Engineer: The target is a STAS domain-containing protein from Streptomycetaceae, and the binder is an antibody Fv.

Target sequence: MSMQWDFERHGEAGVLRLSGFLGERSAQRFQGAFDWALARCTGPVVIDMSALAGCSRDGEAAIAHAAGRLPAGRGPLLLCGPTAEVADLLHTCEALHLVRVVPDLATALAAGDGPA

Starting design: VH: QVQLQESGPGLVKPSETLSLTCTVSGGATVADILFWGWIRQPPGKGLEWIGSILYGVGTYYNPSLKSRVTISVDTSKNQFSLKMNSMTAADTAVYYCARLAVIEISPNTWRYSTYFDYWGQGTLVTVSS VL: QSALTQPPSVSGAPGQRVAISCTGSSANIGDDYDVHWYQQLPRTAPKLLIYGNSNRPSGVPDRFSGSQSGTSASLVITGLQPEDEADYFCQSEEGGFTSVVFGTGTKVTVL

Predicted structure:
């Protein structure tokens, strides 16, 4: 079960949509996708997990690493649409302060449109 | 009309450091949101990716070469460069700089897949006493 | 770091069809990475021929076509012409753009 991704700009924000499984085998692919997202937008980055079938501890570590690389002023890394199991995994993460989990993409994009 | 031009020494002594520079012109800048890369080809042999740089984000190297390679950008000269330490006769090759692109699915939507859309003409580097 | 395997050479008469295979693994082509193809005429730099498995850039004749299935890809040249005599390389990725892999190369000879 491979991880796949695509990326779309929404104004200054970027949306990285994931599908498949995020784990040890796909962590490097995720890193590349996140680097693309950093390069192609100037505002918040949203990871849309709504099509992601699963995420291991190695996948969580990859997300935490990416969150630590997000420049100051682009806000916390926004994660939307995780399954309950993935959301529970994220709540036990030491880097929880670097991410914000929201229920869906519309909420994530509204959160990224904070005060000017 | 993106143009890439390699420059640097054609002869390097064993154990010395190779330094090559790629000058970007034709309406492109090294600060463009694209990858810039180095590839080499020993005479009569195949292509070997050395590494790439995504300006402002990161550098990526062939694992077999990583310990002795550095790729960097000089925005003031619109150039990117390759530095390779500890050269040996096995490093004799034509060295190419190139631009990498990512497939755009639709306006503002990209799918990850990178390819080399523009290449320099190549420069032969010989490692010999 | 693995290479993609290609036959060392293929040949055909003018007007014939030749096919060049590019065999990868579950770490690259089999992990849904696209395959790209380059043509290298004698003593010149490589030139992009096919990208994204099957797309032709402007200026590439439609006698060149690409396809991908499973862990392998194929470049097909129909109506082979003398100017098609060159080396051909496939290229894919492992772990995204964090690792680029080239095929071993195929020399096409026009008889």
């Amino acid at each position: 079960m491979s991880m796949q991704w695509d990326f779309e700009r929404h104004g200054e924000a970027g949306v990285l949509r994931l599908s498949g499984f995020l784990g040890e085998r796909s962590a490097q692919r995720f890193q590349g996708a996140f680097d693309w997202a950093l390069a192609r937008c100037t505002g918040p980055v949203v990871i849309d997990m709504s099509a992601l079938a699963g995420c291991s501890r190695d996948g969580e570590a990859a997300i935490a690493h990416a969150a630590g690389r997000l420049p100051a002023g682009r806000g916390p890394l926004l994660l939307c649409g995780p399954t309950a199991e993935v959301a529970d995994l994220l709540h036990t993460c030491e880097a929880l302060h670097l991410v914000r989990v929201v229920p869906d993409l519309a909420t994530a994009l509204a959160a990224g449109d904070g005060p000017a | 009309q993106v143009q890439l031009q390699e420059s640097g020494p054609g002869l390097v002594k064993p154990s010395e450091t190779l330094s090559l520079t790629c000058t970007v012109s034709g309406g492109a800048t090294v600060a463009d949101i694209l990858f810039w890369g180095w590839i080499r080809q020993p005479p009569g042999k195949g292509l070997e990716w050395i590494g790439s740089i995504l300006y402002g984000v990161g550098t990526y190297y062939n694992p077999s070469l990583k310990s002795r390679v550095t790729i960097s950008v000089d925005t003031s000269k619109n150039q990117f460069s390759l530095k390779m330490n500890s050269m040996t006769a096995a490093d004799t090759a034509v060295y190419y700089c190139a631009r990498l692109a990512v497939i755009e699915i639709s306006p503002n939507t990209w799918r990850y897949s990178t390819y080399f859309d523009y290449w320099g003409q190549g420069t032969l580097v010989t490692v010999s006493s | 770091q693995s290479a993609l395997t290609q036959p060392p050479s293929v040949s055909g008469a003018p007007g014939q069809r030749v096919a060049i295979s590019c065999t990868g693994s579950s770490a690259n082509i089999g992990d849904d990475y696209d395959v790209h193809w380059y043509q290298q005429l004698p003593r010149t730099a490589p030139k992009l021929l096919i990208y994204g498995n099957s797309n032709r850039p402007s200026g590439v004749p439609d006698r060149f076509s690409g396809s991908q299935s499973g862990t392998s890809a194929s470049l097909v040249i129909t109506g082979l012409q003398p100017e098609d005599e060159a080396d051909y390389f496939c290229q894919s990725e492992e772990g995204g753009f964090t690792s680029v892999v080239f095929g071993t190369g195929t020399k096409v000879t026009v008889l």

Where does the antibody sit?

Analyst: Against a helical face that includes target Arg29, Asp35 and Trp36, and the neighbouring strand around target Phe7. Every structure and binding effect here is computed rather than measured in a laboratory. Numbering runs sequentially along each chain, without an antibody scheme.

Engineer: Each mutant is built on and compared with the working design, the best so far. What does VL F97R do in CDR-L3?

Analyst: It ranks lower. VL Phe97 lies against target Gly32, where the absent side chain leaves room for a flat ring on the helix. Flexible, charged arginine probably suits that patch less well, though the mutant has no reliable pose.

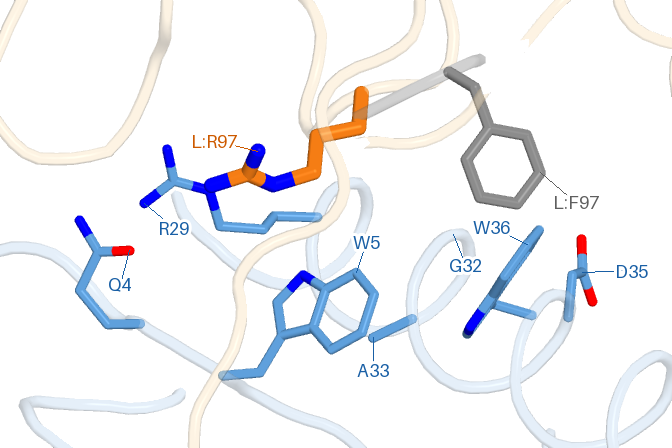
VL F97R overlaid on the earlier pose near target Gly32 and Trp36, with the old side chain gray, the new one orange and target residues blue. Each close-up shows one of several predicted models, with close polar atoms joined by dashes; some don't hold up in repeat predictions, and the text doesn't count them.

Engineer: And VH V57A, in CDR-H2?

Analyst: Predicted affinity is about unchanged. Valine touches target Asp35 and Ala39, while the shorter alanine reaches only Asp35. That contact with Ala39 seems to matter little, but with no gain, valine stays.

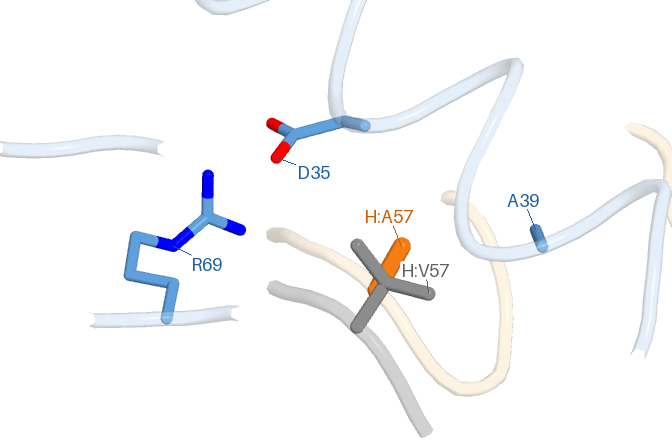
VH V57A beside target Asp35, Ala39 and Arg69.

Engineer: What about VH V102W in CDR-H3?

Analyst: It is expected to reduce affinity. The compact valine rests against target Trp36. A much larger indole ring may not fit there, although the resulting complex is too uncertain to show a clash.

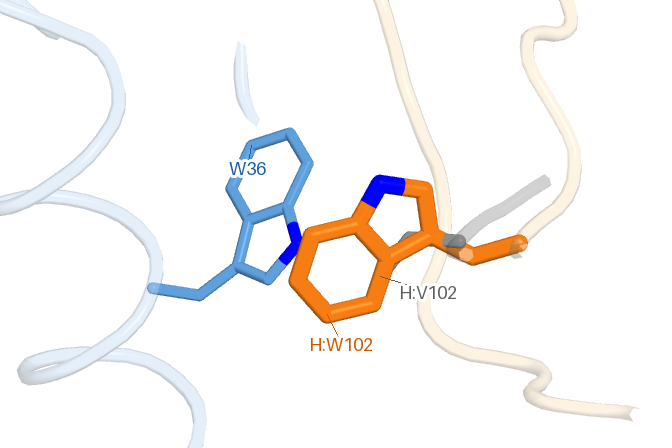
VH V102W next to target Trp36.

Engineer: How does VH W110Y fare, further along that loop?

Analyst: It ranks lower. VH Trp110 makes a backbone-to-backbone hydrogen bond with target Phe7 and nestles among Phe7, Arg9, Trp36 and Arg40, bridging the target's strand and helix. The mutant cannot be placed with confidence, but tyrosine's smaller ring plausibly covers less of that gap.

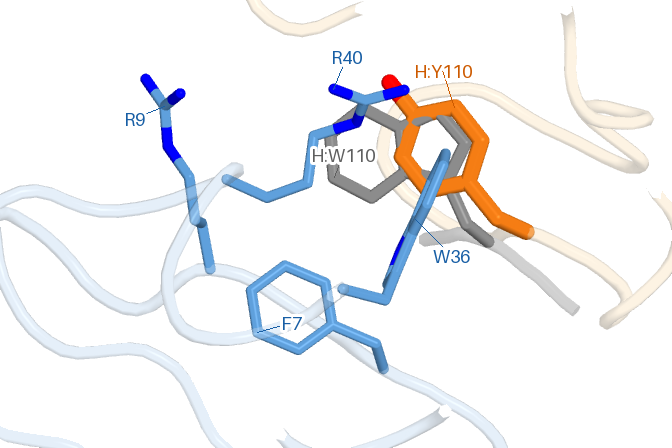
VH W110Y among target Phe7, Arg9, Trp36 and Arg40.

Engineer: And VH W110G?

Analyst: Predicted affinity is lower, and the binding mode is unresolved. Glycine could in principle keep the backbone bond to target Phe7, but it gives up all the ring packing and may loosen the loop.

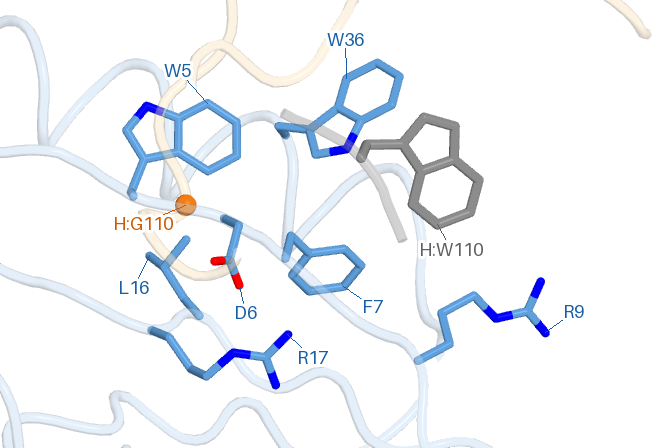
VH W110G overlaid on the earlier pose near target Phe7, Arg9 and Trp36.

Engineer: What happens with VH Y60L in CDR-H2?

Analyst: This replacement is expected to reduce affinity. Tyrosine hydrogen-bonds to target Asp35, and leucine's side chain has no donor to offer a carboxylate. That loss is a likely cause, though no dependable structure emerges.

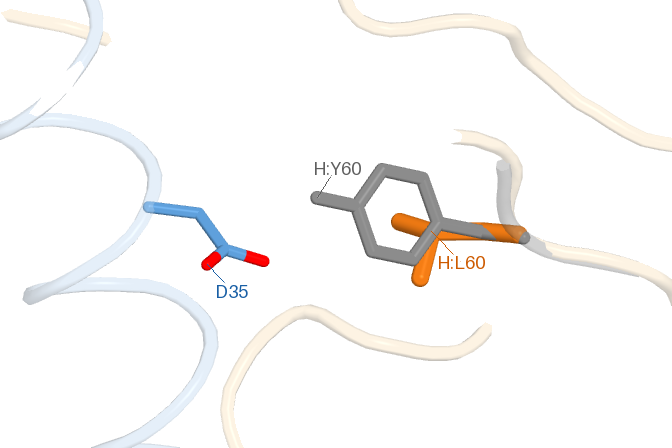
VH Y60L overlaid on the earlier pose beside target Asp35.

Engineer: And VH L54I, in the same loop?

Analyst: It ranks lower. Leucine fits against target Asp35 and Ala39, whereas the mutant's placement is uncertain. Isoleucine has the same size but branches nearer the backbone, so shape appears to matter as well as hydrophobicity.

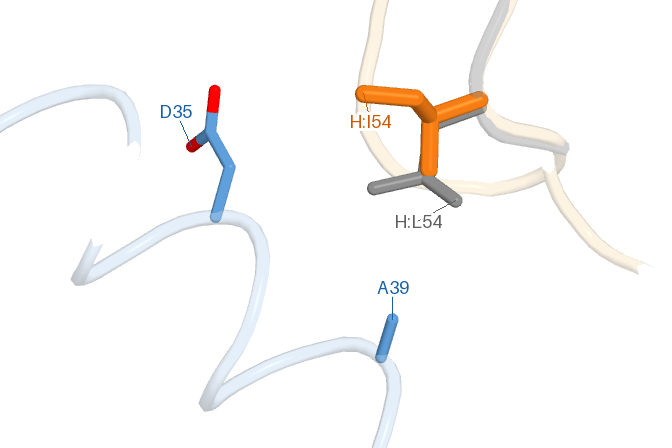
VH L54I overlaid on the earlier pose by target Asp35 and Ala39.

Engineer: What does VH T114S do in CDR-H3?

Analyst: It ranks higher and joins the working design. Neither threonine nor serine touches the target steadily, yet the pose shifts. VH Val57 gains contact with target Leu38, VH Trp110 meets target Trp5, and VH Glu104 approaches the similarly charged target Asp6. VH Ile33 stops packing against target Ala39 and Arg40, and VH Asn108 loses its backbone bond with target Arg9. Removing a methyl group may let the loop settle differently, but these mixed changes do not clearly explain the gain.

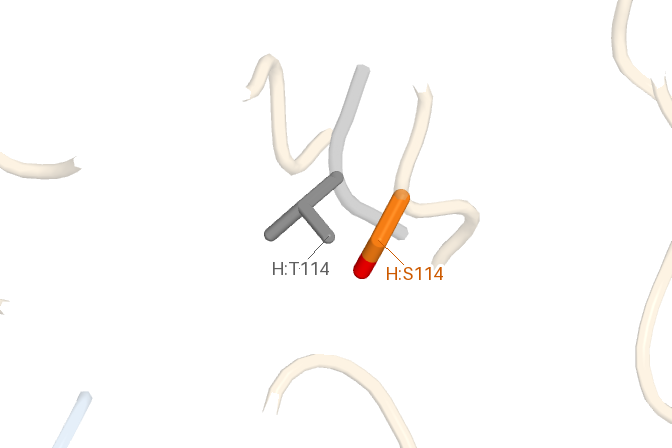
VH T114S, with no target residue near enough to draw.

Engineer: On that background, what about VH L54R?

Analyst: Predicted affinity is far lower, with no trustworthy pose. Arginine might seem a partner for target Asp35, but it replaces leucine's close fit against that residue and Ala39. Together with the isoleucine result, this suggests a spot that prefers leucine's particular shape.

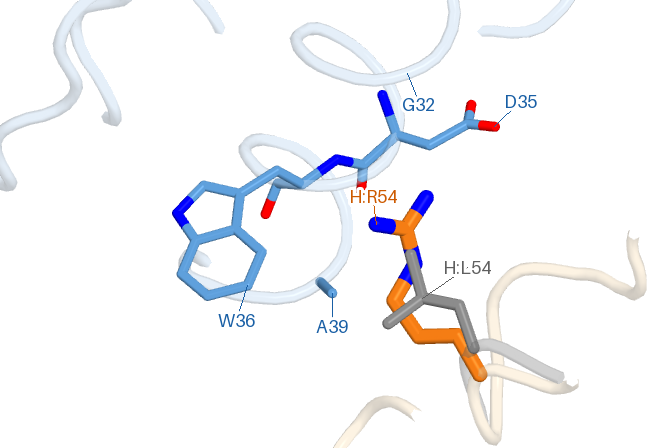
VH L54R overlaid on the earlier pose near target Asp35, Trp36 and Ala39.

Engineer: How does VH Y60L behave in this working design?

Analyst: It ranks far lower. Tyrosine still hydrogen-bonds to target Asp35 after the shift, and leucine again leaves the complex poorly defined. The bond seems useful in both backgrounds.

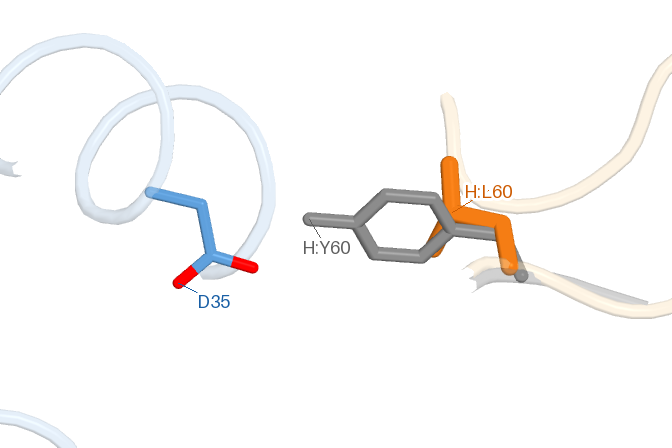
VH Y60L superimposed on the preceding pose at target Asp35.

Engineer: And VH Y60Q?

Analyst: It is expected to reduce affinity sharply. Glutamine can donate hydrogen bonds, but no convincing pose shows it reaching target Asp35. Polarity alone appears insufficient, perhaps because tyrosine's rigid ring holds its hydroxyl at the necessary distance.

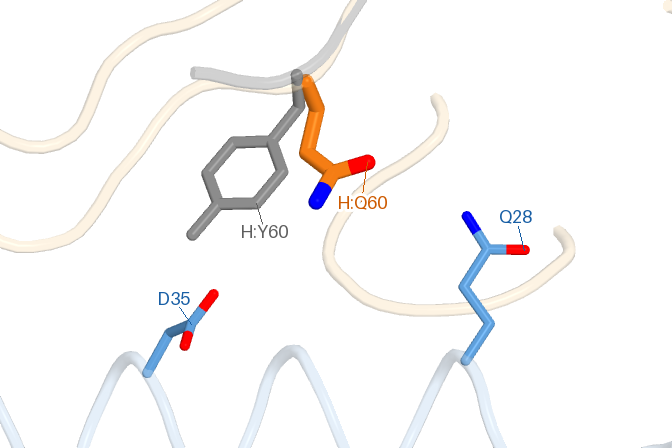
VH Y60Q overlaid on the earlier pose near target Gln28 and Asp35.

Engineer: What comes of VL G95Y in CDR-L3?

Analyst: Predicted affinity is much lower. Glycine only grazes target Gln28 and Arg29, and the mutant's contacts cannot be assigned reliably. There may be no room for a ring, or the loop may need backbone angles that favor glycine.

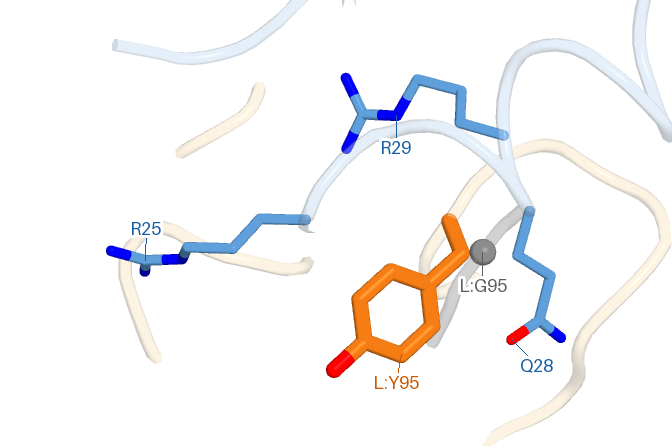
VL G95Y near target Arg25, Gln28 and Arg29.

Engineer: How about VH E104L in CDR-H3?

Analyst: It ranks much lower. Glutamate sits near target Asp6, so leucine should remove a repulsion, yet the mutant has no well-defined docking position. The contacts do not explain this result.

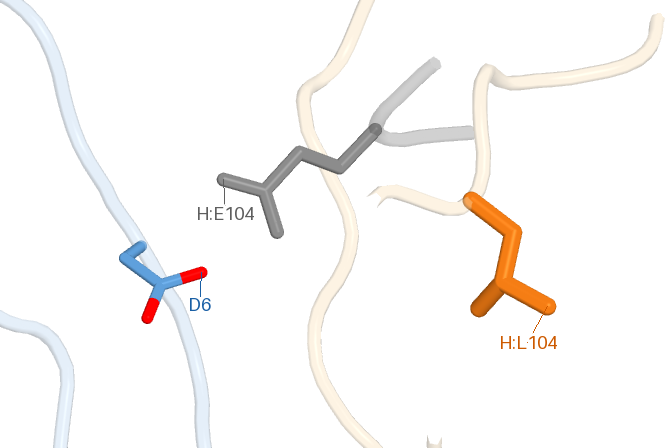
VH E104L overlaid on the earlier pose beside target Asp6.

Engineer: And VL D32K in CDR-L1?

Analyst: It is expected to reduce affinity. In the working design, aspartate only brushes target Ser2, Gln4 and Arg29. Reversing its charge near that arginine could be unfavorable, though the lysine's position is uncertain.

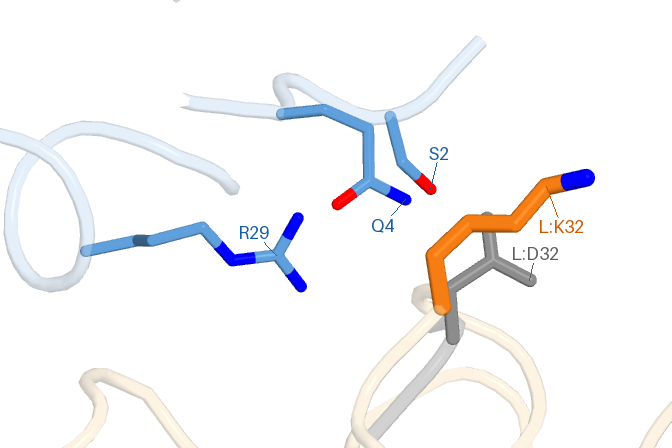
VL D32K near target Ser2, Gln4 and Arg29.

Engineer: What does VH Y112S do in CDR-H3?

Analyst: Predicted affinity is far higher, and the replacement is carried forward. Tyrosine lies against target Trp5 and Asp6, hydrogen-bonding to Asp6 and the Phe7 backbone. Serine still touches target Trp5 and now bonds to it, both backbone to backbone and through a further hydrogen bond.

Elsewhere, VH Asn108 regains its backbone pairing with target Arg9 and adds another hydrogen bond to it, while VH Leu54 reaches target Trp36. VH Glu104 is no longer close to target Asp6, and VH Trp110 loses contact with target Trp5 and Asp6. The smaller side chain probably lets the loop pair more closely with the target strand.

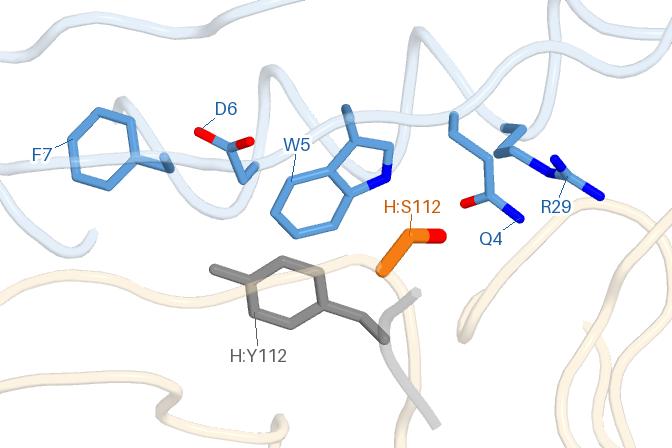
VH Y112S alongside target Gln4, Trp5, Asp6 and Phe7.

Engineer: With that serine in place, how does VH W110Y fare?

Analyst: It ranks far lower. Tyrosine keeps the contact with target Trp36 but loses those with Phe7 and Arg40, including the backbone bond to Phe7. VL Phe97 gains target Trp5, but VH Leu34 loses target Ala39, VH Leu54 loses target Trp36, and VH Asn108 drops its added bond to target Arg9. Tryptophan's larger ring apparently helps seat the surrounding interface too.

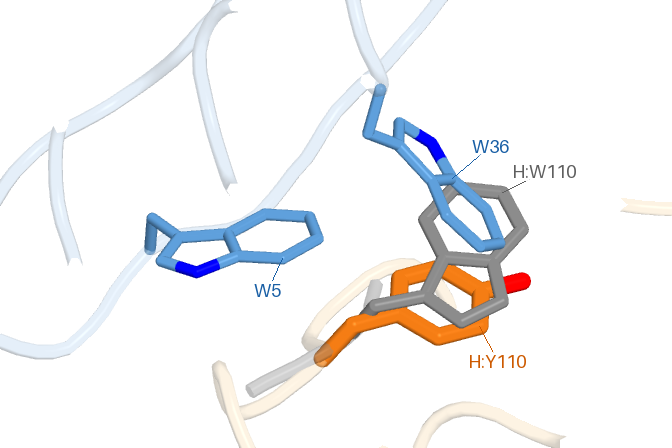
VH W110Y near target Trp5 and Trp36, with the earlier binder overlaid on the new pose.

Engineer: And VH S113G, also in CDR-H3?

Analyst: It is expected to enhance affinity and enters the working design. Neither residue has a lasting target contact, and VH Ser112 loses its extra hydrogen bond to target Trp5 while keeping the backbone pairing. The contacts do not account for the gain, though glycine may ease strain in the loop.

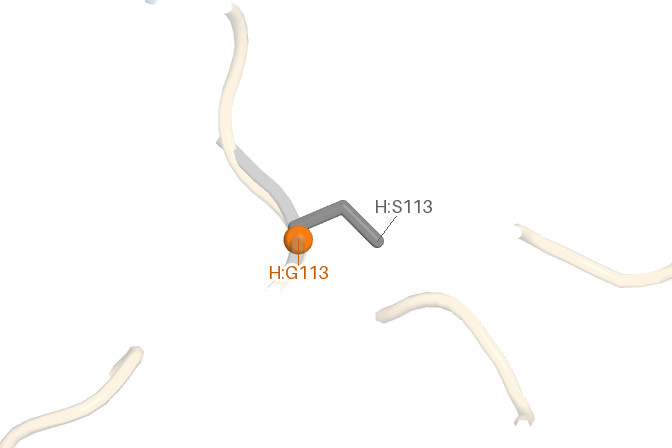
VH S113G, with no target residue within drawing distance.

Engineer: Which design is best overall?

Analyst: The one carrying VH Y112S+S113G+T114S. It ranks far higher than the start, and its interface is predicted with confidence.

Final design: VH: QVQLQESGPGLVKPSETLSLTCTVSGGATVADILFWGWIRQPPGKGLEWIGSILYGVGTYYNPSLKSRVTISVDTSKNQFSLKMNSMTAADTAVYYCARLAVIEISPNTWRSGSYFDYWGQGTLVTVSS VL: QSALTQPPSVSGAPGQRVAISCTGSSANIGDDYDVHWYQQLPRTAPKLLIYGNSNRPSGVPDRFSGSQSGTSASLVITGLQPEDEADYFCQSEEGGFTSVVFGTGTKVTVL

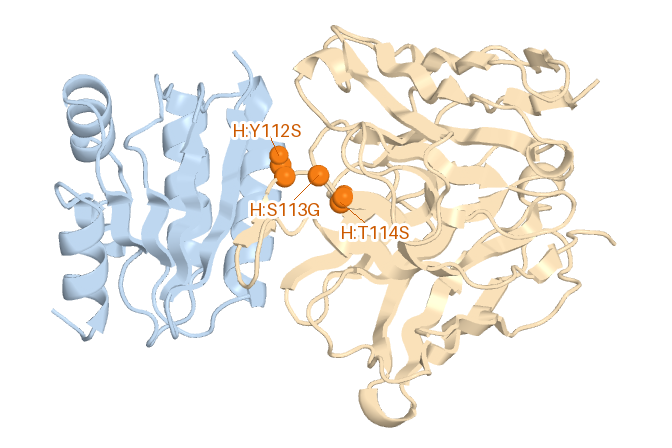
The final complex, with the target pale blue, the binder pale orange and side chains that differ from the start as orange spheres.

Engineer: So what does this target want from a binder?

Analyst: The predictions favor a CDR-H3 whose backbone pairs with the target strand: VH Asn108 with Arg9, VH Trp110 with Phe7 and VH Ser112 with Trp5. They prefer tryptophan at VH 110 to bridge strand and helix, and the small serine, glycine and serine at VH 112 to 114.

On the helix, they favor VH Tyr60 bonding to target Asp35, leucine at VH 54, compact valine at VH 102 against target Trp36, and the VL Phe97 ring over target Gly32. VH 57 accepts valine or alanine. VL Tyr33 and Thr98 add hydrogen bonds to target Arg29 and Gln28 respectively, though no mutant tests them.

They disfavor large rings at VH 102 or VL 95, positive side chains at VH 54, VL 32 or VL 97, and leucine in place of VH Tyr60 or Glu104.